# Reshaping a minibinder against a PaaI family thioesterase

The surface covered by this binder lies on a bacterial PaaI family thioesterase. It takes in a stretch of strand, neighboring helices and several loops, and it presents a mixture of nonpolar, polar and charged side chains.

Target sequence: MENPSLPDLENWNPGADPLMQTMGFVRLLATDPEEGRACVEFEAKRHQCHSGNVIQGGFVTGWIDNAMATAVLLKTDFERVVMSLEIKVSFYRATNPGRVVAEGWVERIGKRTAFTAGLLRTPEGEILARATSTIMLGSAGK

Starting binder, 64 residues: SALRFLSDPLNQQFLQFAVQELRRHGDEEKGARIAVRFMAHFGNEPESQREIILEALRRYRASQ

The predicted pose of the binder on its target:
């Protein structure tokens, strides 16, 4: 069996992952495993802009996708593999550098498929974009 | 060690989630497993952290 050494807790940093640093993960704002809902705070950064002070839509999509996938994982106790099949995003307003909140929730879940919705907003509540997604549910075993 | 783990607000969020899942399922090991997978979803090292999370969860509950 494996014989891992205990990592040093003083150096353990769950926010240090290169992907989450690239996405600008800040913290969880809310979770609801029973309903399948998540709210996640990100920091939109200057280097994510494609022109002037406007965040590239791919990052907006990625933030909402994270929240929608998290909602499905919460609903399924992280016992299913989730794979997005389709993500549709409507961009309502430019997203600028600063704090943003991605919300995601399960609208329908079956044996092999989940349908989610989500949005990106400012902390003050201004809606920046809305999304839906179709997610395939796999077994944890690959 | 566990005290410094608990001083990080993000770690506290994951531990609070683990306590909620323990209450929902009545199983400390399942609650910890779900919390580890939740942390991994945000890019953490999930399985190598399991024993640390279980110890921190025990200490967190004892401090309540």
């Amino acid at each position: 069996m494996e014989n891992p050494s205990l990592p040093d807790l003083e150096n353990w940093n769950p926010g240090a992952d290169p992907l989450m640093q690239t996405m600008g993960f800040v913290r969880l704002l809310a979770t609801d495993p029973e309903e399948g809902r998540a709210c996640v705070e990100f920091e939109a950064k200057r280097h994510q802009c494609h022109s002037g002070n406007v965040i590239q839509g791919g990052f907006v999509t990625g933030w909402i996708d994270n929240a929608m996938a998290t909602a499905v994982l919460l609903k399924t106790d992280f016992e299913r593999v989730v794979m997005s099949l389709e993500i549709k995003v409507s961009f309502y307003r430019a997203t600028n550098p600063g704090r943003v909140v991605a919300e995601g929730w399960v609208e329908r879940i079956g044996k092999r498929t989940a349908f989610t919705a989500g949005l990106l907003r400012t902390p003050e509540g201004e809606i920046l974009a809305r999304a839906t997604s179709t997610i395939m549910l796999g077994s944890a075993g690959k | 060690s566990a005290l410094r783990f608990l001083s990080d607000p993000l770690n506290q969020q994951f531990l609070q989630f683990a306590v909620q899942e323990l209450r929902r399922h009545g199983d400390e090991e399942k609650g910890a497993r779900i919390a580890v997978r939740f942390m991994a979803h945000f890019g953490n090292e999930p399985e190598s952290q399991r024993e640390i999370i279980l110890e921190a969860l025990r200490r967190y509950r004892a401090s309540q």

Each variant carried one or more swaps in the binder and was compared with its parent, the best design up to that point. All structures and effects on binding described here were computed, and none was measured in a laboratory.

## The binder's helices

The first variant combined D8E, in a loop, with F38W and F42W in the second helix. The starting design could not be placed reliably on the target, so the old residues had no assignable contacts. The result was a predicted loss. The placement stayed uncertain, leaving no structural explanation.

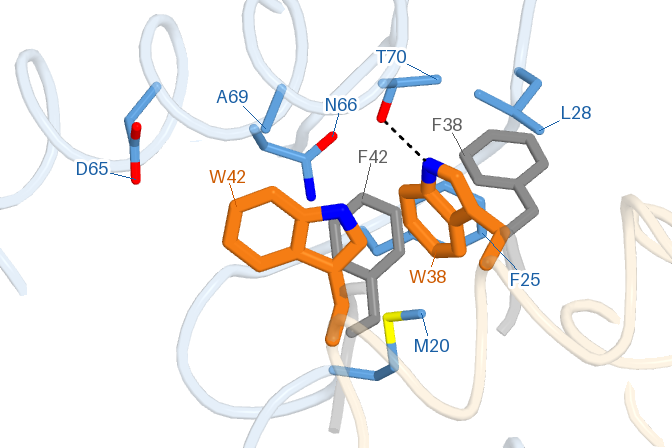
F42W and F38W near target M20, F25, L28, D65, N66, A69 and T70, with the old binder overlaid on the new pose, old side chains gray, new ones orange and target residues blue. In every panel, a dashed line is a polar contact in that particular model; the discussion ignores those that don't recur across predictions.

F14M and R24I in the first helix came with S48R in the third, again at positions without known partners. The calculation disfavored this variant, which also lacked a dependable binding mode.

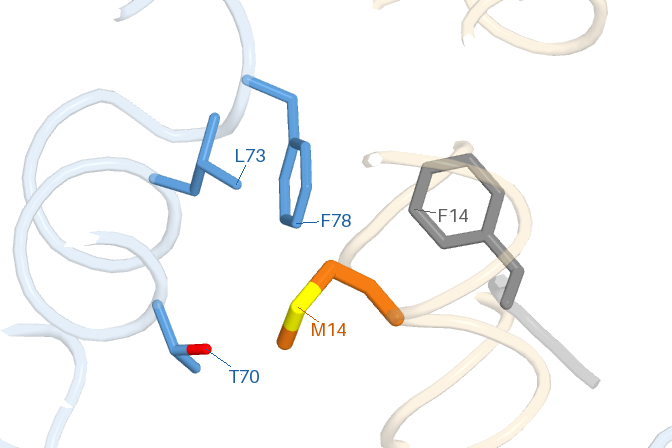
F14M in an overlay, beside target T70, L73 and F78.

Q13Y replaced a first-helix glutamine, its contacts likewise unknown, with an aromatic residue. The variant was expected to be a weaker binder. Its position remained unresolved, and the starting design was still the parent.

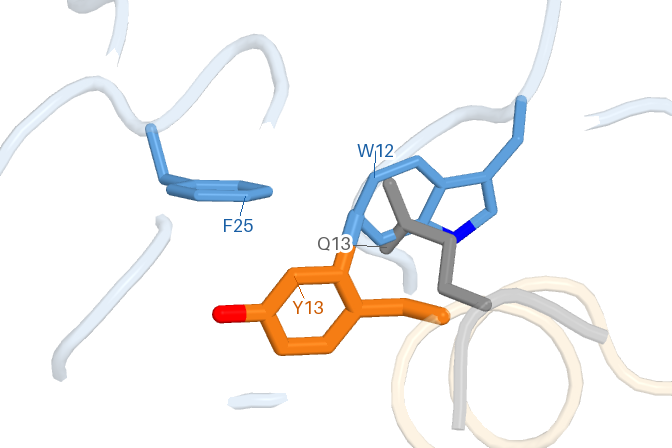
Q13Y in an overlay, beside target W12 and F25.

## The binder's loops

N44L exchanged an asparagine with no defined partner for leucine, in the loop after the second helix. It brought a large predicted gain and became the parent. The binder now had a credible placement, yet L44 made no consistent target contact. Leucine may have favored a useful loop shape, though the contacts did not establish this.

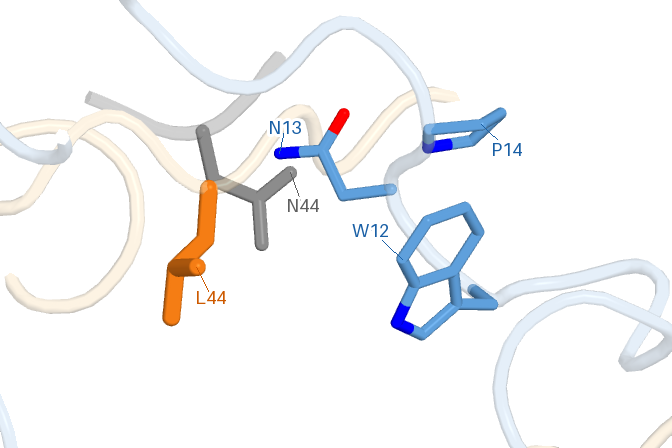
N44L near target W12, N13 and P14.

Next door, G43Y replaced a glycine whose backbone hydrogen-bonded to that of target D17. The predicted loss was large. The tyrosine lay against target W12 and P14, but the backbone bond vanished and the binder moved, separating its F17, H25 and F42 from target T31, D77 and V40, respectively. Glycine allows backbone angles that other residues resist, and the loop probably needed that freedom or its small size.

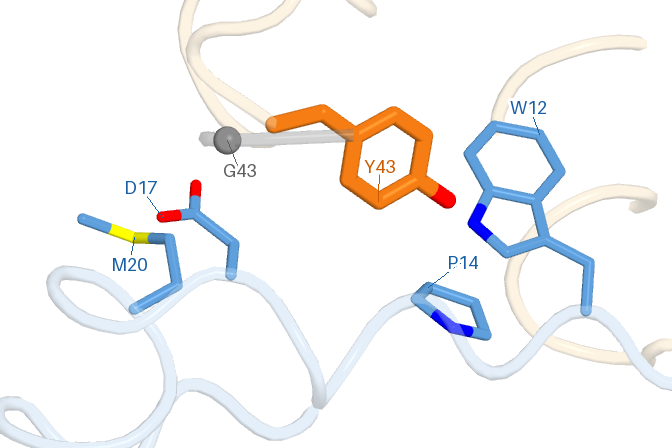
G43Y with target W12, P14, D17 and M20.

P9N altered a loop proline that had no lasting hold on the target. Predicted binding was essentially unchanged, and the swap was set aside. The asparagine found no partner either, while a shift of the binder traded some contacts for others.

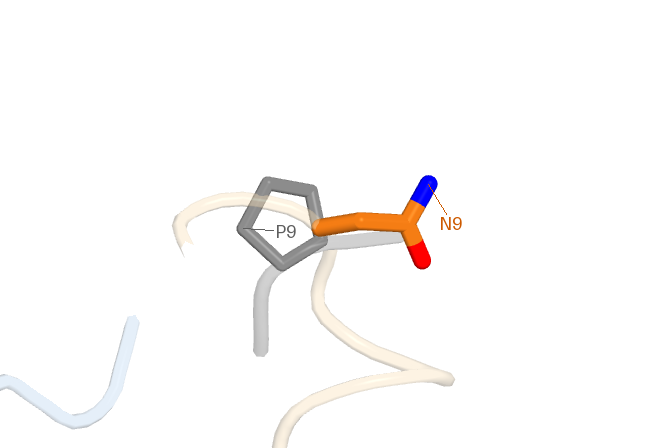
P9N in an overlay, with no target residue close enough to draw.

L44F put an aromatic ring in place of the loop leucine, which had no regular partner. This variant was expected to be a much weaker binder, even though F44 reached target F25 and binder F42 picked up target T70. Those additions did not explain the loss. Since leucine outperformed both asparagine and phenylalanine, the loop may have suited a nonpolar residue of moderate size.

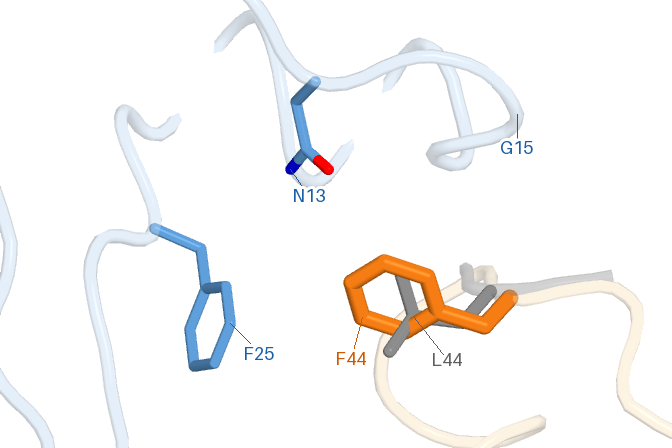
L44F near target N13, G15 and F25.

## Around target L74 and F78

F38I changed a second-helix phenylalanine that nestled among target L28, T31, T70, L74 and F78. The calculation strongly disfavored it. Of those partners, isoleucine kept only F78, and the binder shifted. A broad ring apparently bridged the target's strand and helix in a way that a shorter, branched side chain could not.

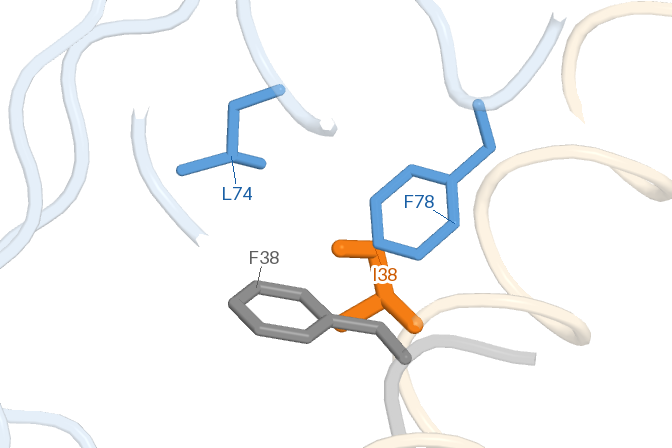
F38I in an overlay, beside target L74 and F78.

Another variant joined L6E and P9N, at loop positions without stable contacts, to I34V, where isoleucine rested on target D77 and F78. A predicted gain followed, and all three swaps were carried forward. Valine kept both partners. In the adjusted pose, binder S1 hydrogen-bonded to target D32 and the backbone of target E34, while binder A2 met target D32. This attachment of the N-terminus may have helped, but no single swap could be credited.

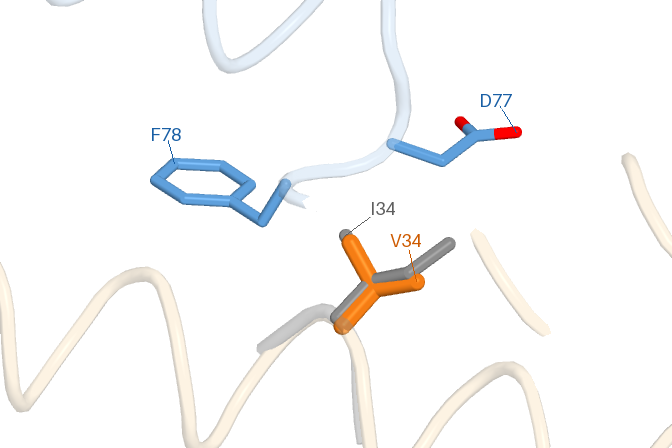
I34V beside target D77 and F78.

## The binder's two ends

A2V enlarged the alanine lying against target D32. The calculation showed no clear preference, so the parent stayed. Valine still touched D32, while binder S1 lost its hydrogen bonds to the target, suggesting that those bonds were not essential.

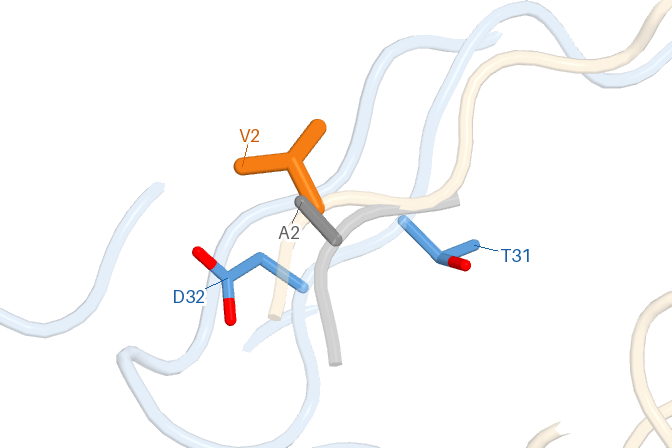
A2V beside target T31 and D32.

At the other end, S63N replaced a third-helix serine that touched target P4. Predicted binding held level, and serine was retained. Asparagine let go of P4, so that peripheral contact probably contributed little.

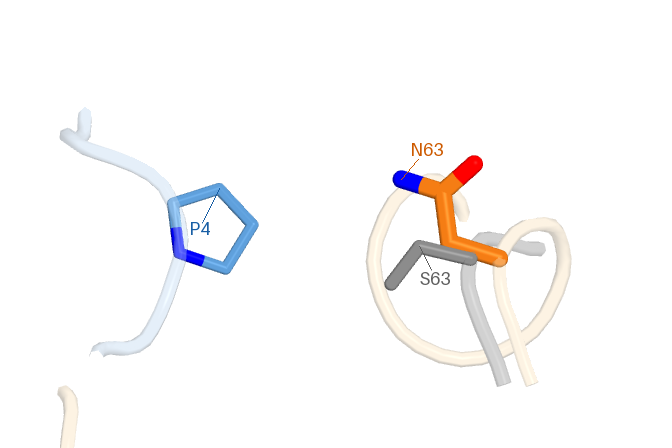
S63N near target P4.

## The target's acidic loop and N-terminal region

K30G removed a second-helix lysine that leaned on target D77 and formed salt bridges with target D77 and E79. The outcome was a predicted loss. Glycine engaged neither carboxylate, and binder V34 and F42 parted from target D77 and N66, respectively. Lost charge pairing was a likely cause, although glycine can also destabilize a helix.

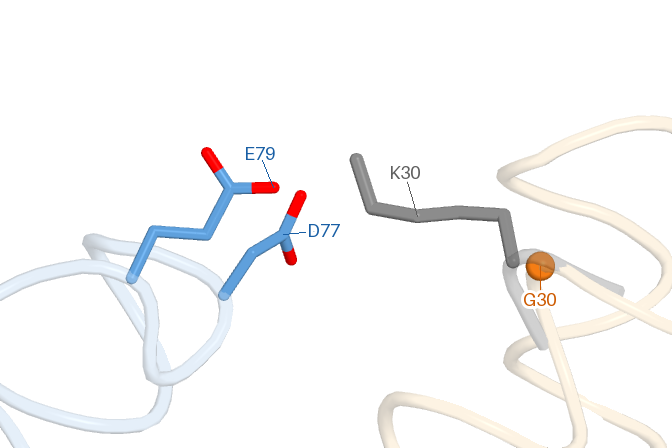
K30G beside target D77 and E79.

Q12E placed a negative charge in the first helix, where glutamine had hydrogen-bonded to target D8. The variant was expected to be a stronger binder and became the parent. Glutamate had no persistent partner, but the binder resettled. Its E29 met target P7, its R33 met target W12, and its A40 formed a backbone hydrogen bond with target D17. Meanwhile, its N11 and L15 released target L9 and L6. Repulsion from target D8 may have nudged the binder toward a better overall fit.

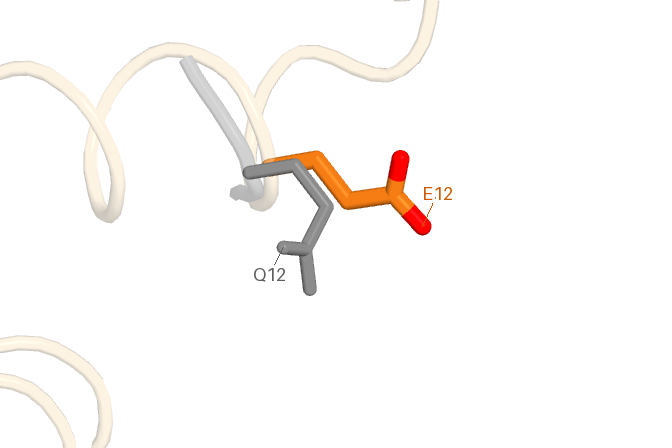
Q12E in an overlay, with no target residue near enough to show.

## The target's strand and surrounding loops

L10F, R24M and K30S came together. In the parent, L10 lay against target F25 and R27, R24 touched target P33 and E34 and paired with target D77, and K30 paired with target D77 and E79. The variant suffered a large predicted loss. F10 kept only target F25, M24 merely grazed target E34, and S30 had no steady partner. Removing both positive charges near the acidic loop plausibly hurt, but the swaps' effects could not be separated.

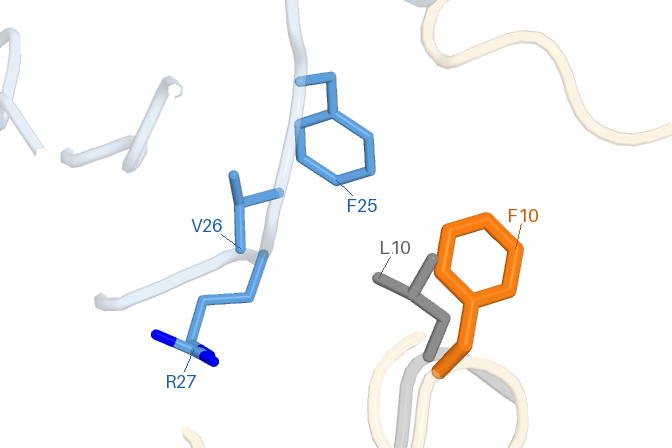
L10F beside target F25, V26 and R27.

A2I, L10P and E45P changed residues that respectively touched target D32, rested on target F25 and R27, and brushed target A16. Computed binding was about the same, and the set was not kept. I2 reached target A30 as well as D32, P10 retained target F25, and P45 skimmed target W12. The binder shifted, its H41 gaining contacts as its S1 and E29 lost some, so the changes may have offset one another.

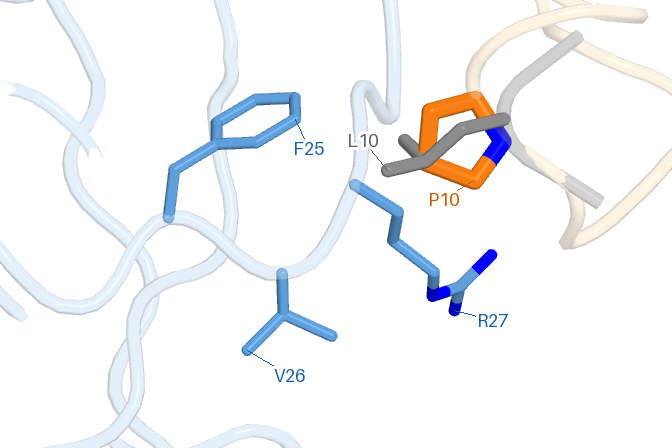
L10P beside target F25, V26 and R27.

## Along the binder's second helix

A40E replaced the alanine whose backbone bonded to that of target D17. There was neither a predicted gain nor a loss, and alanine stayed. Glutamate made no lasting contact, and binder E29, R33 and H41 left target P7, W12 and M20, respectively. New packing of binder F14 on target F25, and of binder H41 on target T70 and L73, perhaps compensated.

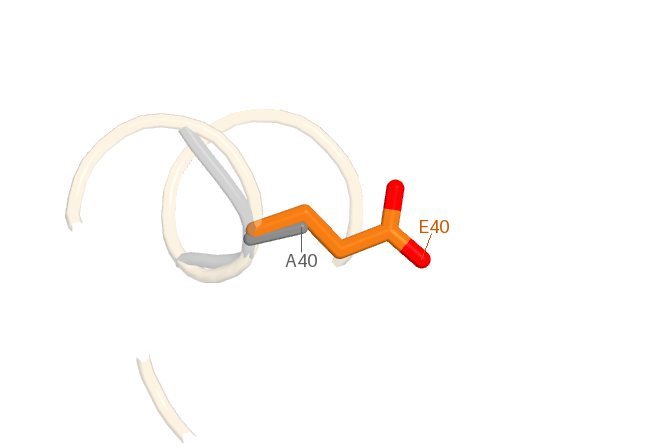
A40E in an overlay, with no target residue within drawing range.

A40M put a long, nonpolar side chain at the same backbone-bonded position. The variant was expected to bind about as well as the parent and was not adopted. Methionine settled against target N13 and P14 in place of the bond to target D17, while binder F14 again reached target F25. The position seemed to allow several comparable arrangements.

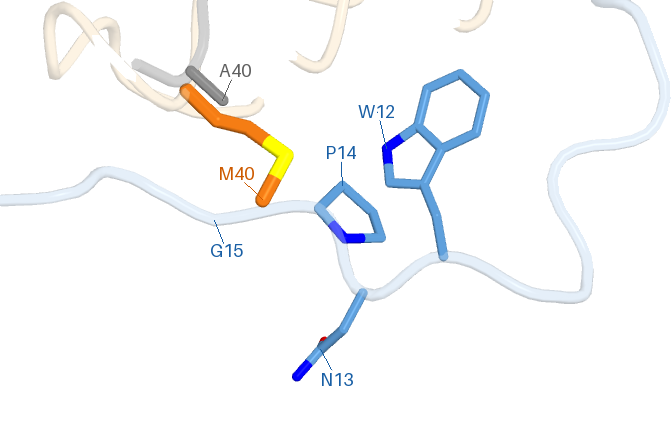
A40M beside target W12, N13, P14 and G15.

L10F was then combined with E29D and K30M. The leucine had touched target F25 and R27, the glutamate target P7 and W12, and the lysine target D77 and E79. The calculation disfavored the combination. F10 had no consistent contact, and the shorter D29 only brushed target P7. M30 still lay against both acidic residues but could not form salt bridges, while binder H25 gained a hydrogen bond to target D77. The result fitted a preference for positive charge at position 30 without isolating it.

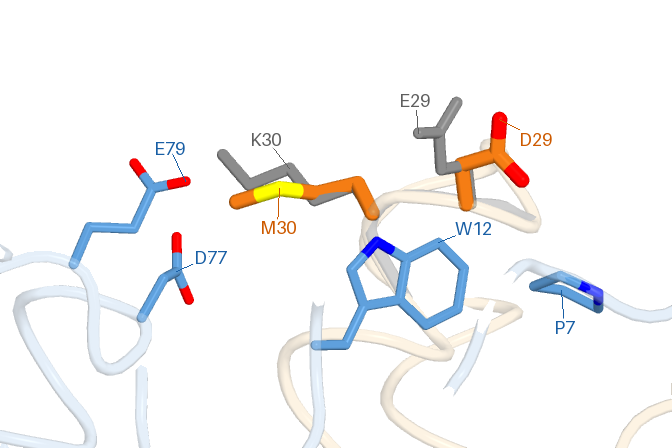
K30M and E29D with target P7, W12, D77 and E79.

R24P, E29R and A40L replaced the arginine that met target P33, E34 and D77, the glutamate on target P7 and W12, and the alanine bonded to target D17. A large predicted loss resulted. L40 touched target W12 and N13, but P24 and R29 held no partners, and binder S1 and H41 lost packing on target E34 and M20. Proline removed a salt bridge and may have distorted the first helix, though the other swaps could have shared the blame.

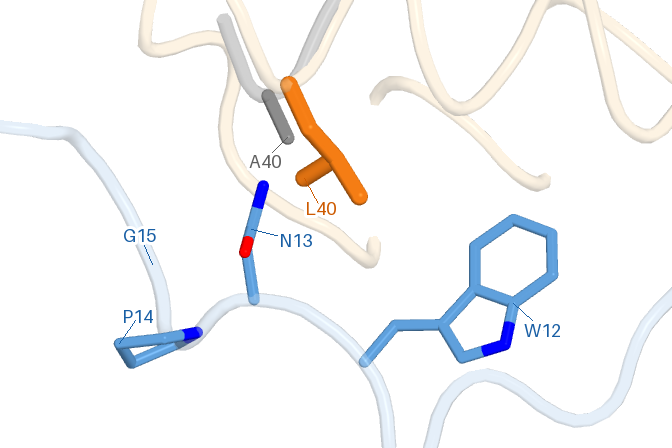
A40L beside target W12, N13, P14 and G15.

## The interface as a whole

The best design carried N44L, then L6E, P9N and I34V, then Q12E. It had a confidently modelled interface and was expected to be a much stronger binder than the starting design.

Final sequence: SALRFESDNLNEQFLQFAVQELRRHGDEEKGARVAVRFMAHFGLEPESQREIILEALRRYRASQ

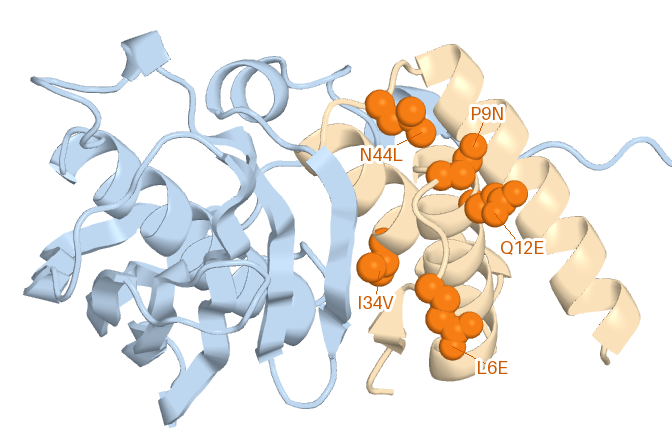
The whole final complex, with the target pale blue, the binder pale orange and side chains that differ from the start as orange spheres.

The predictions favored a binder with an aromatic center. Its F38 spanned target L28, T31, L74 and F78, a role isoleucine could not fill. Beside it, binder F42 covered target M20, F25, L28, V40 and T70, and binder H41 hydrogen-bonded to target T70. The backbones of binder L3 and F5 paired with the target strand at T31 and L29. Of these positions, only 38 was tested alone.

Toward target D77 and E79, the predictions favored positive side chains, with firmer evidence for binder K30 than for R24. They also preferred glycine at binder position 43, leucine at 44 and glutamate at 12, although the latter two had no steady target contact. Binder positions 2, 9, 40 and 63 tolerated the single swaps tried. The calculations argued against placing aromatic rings at 43 or 44, shrinking the side chain at 38, or stripping positive charge from the face that met the acidic loop.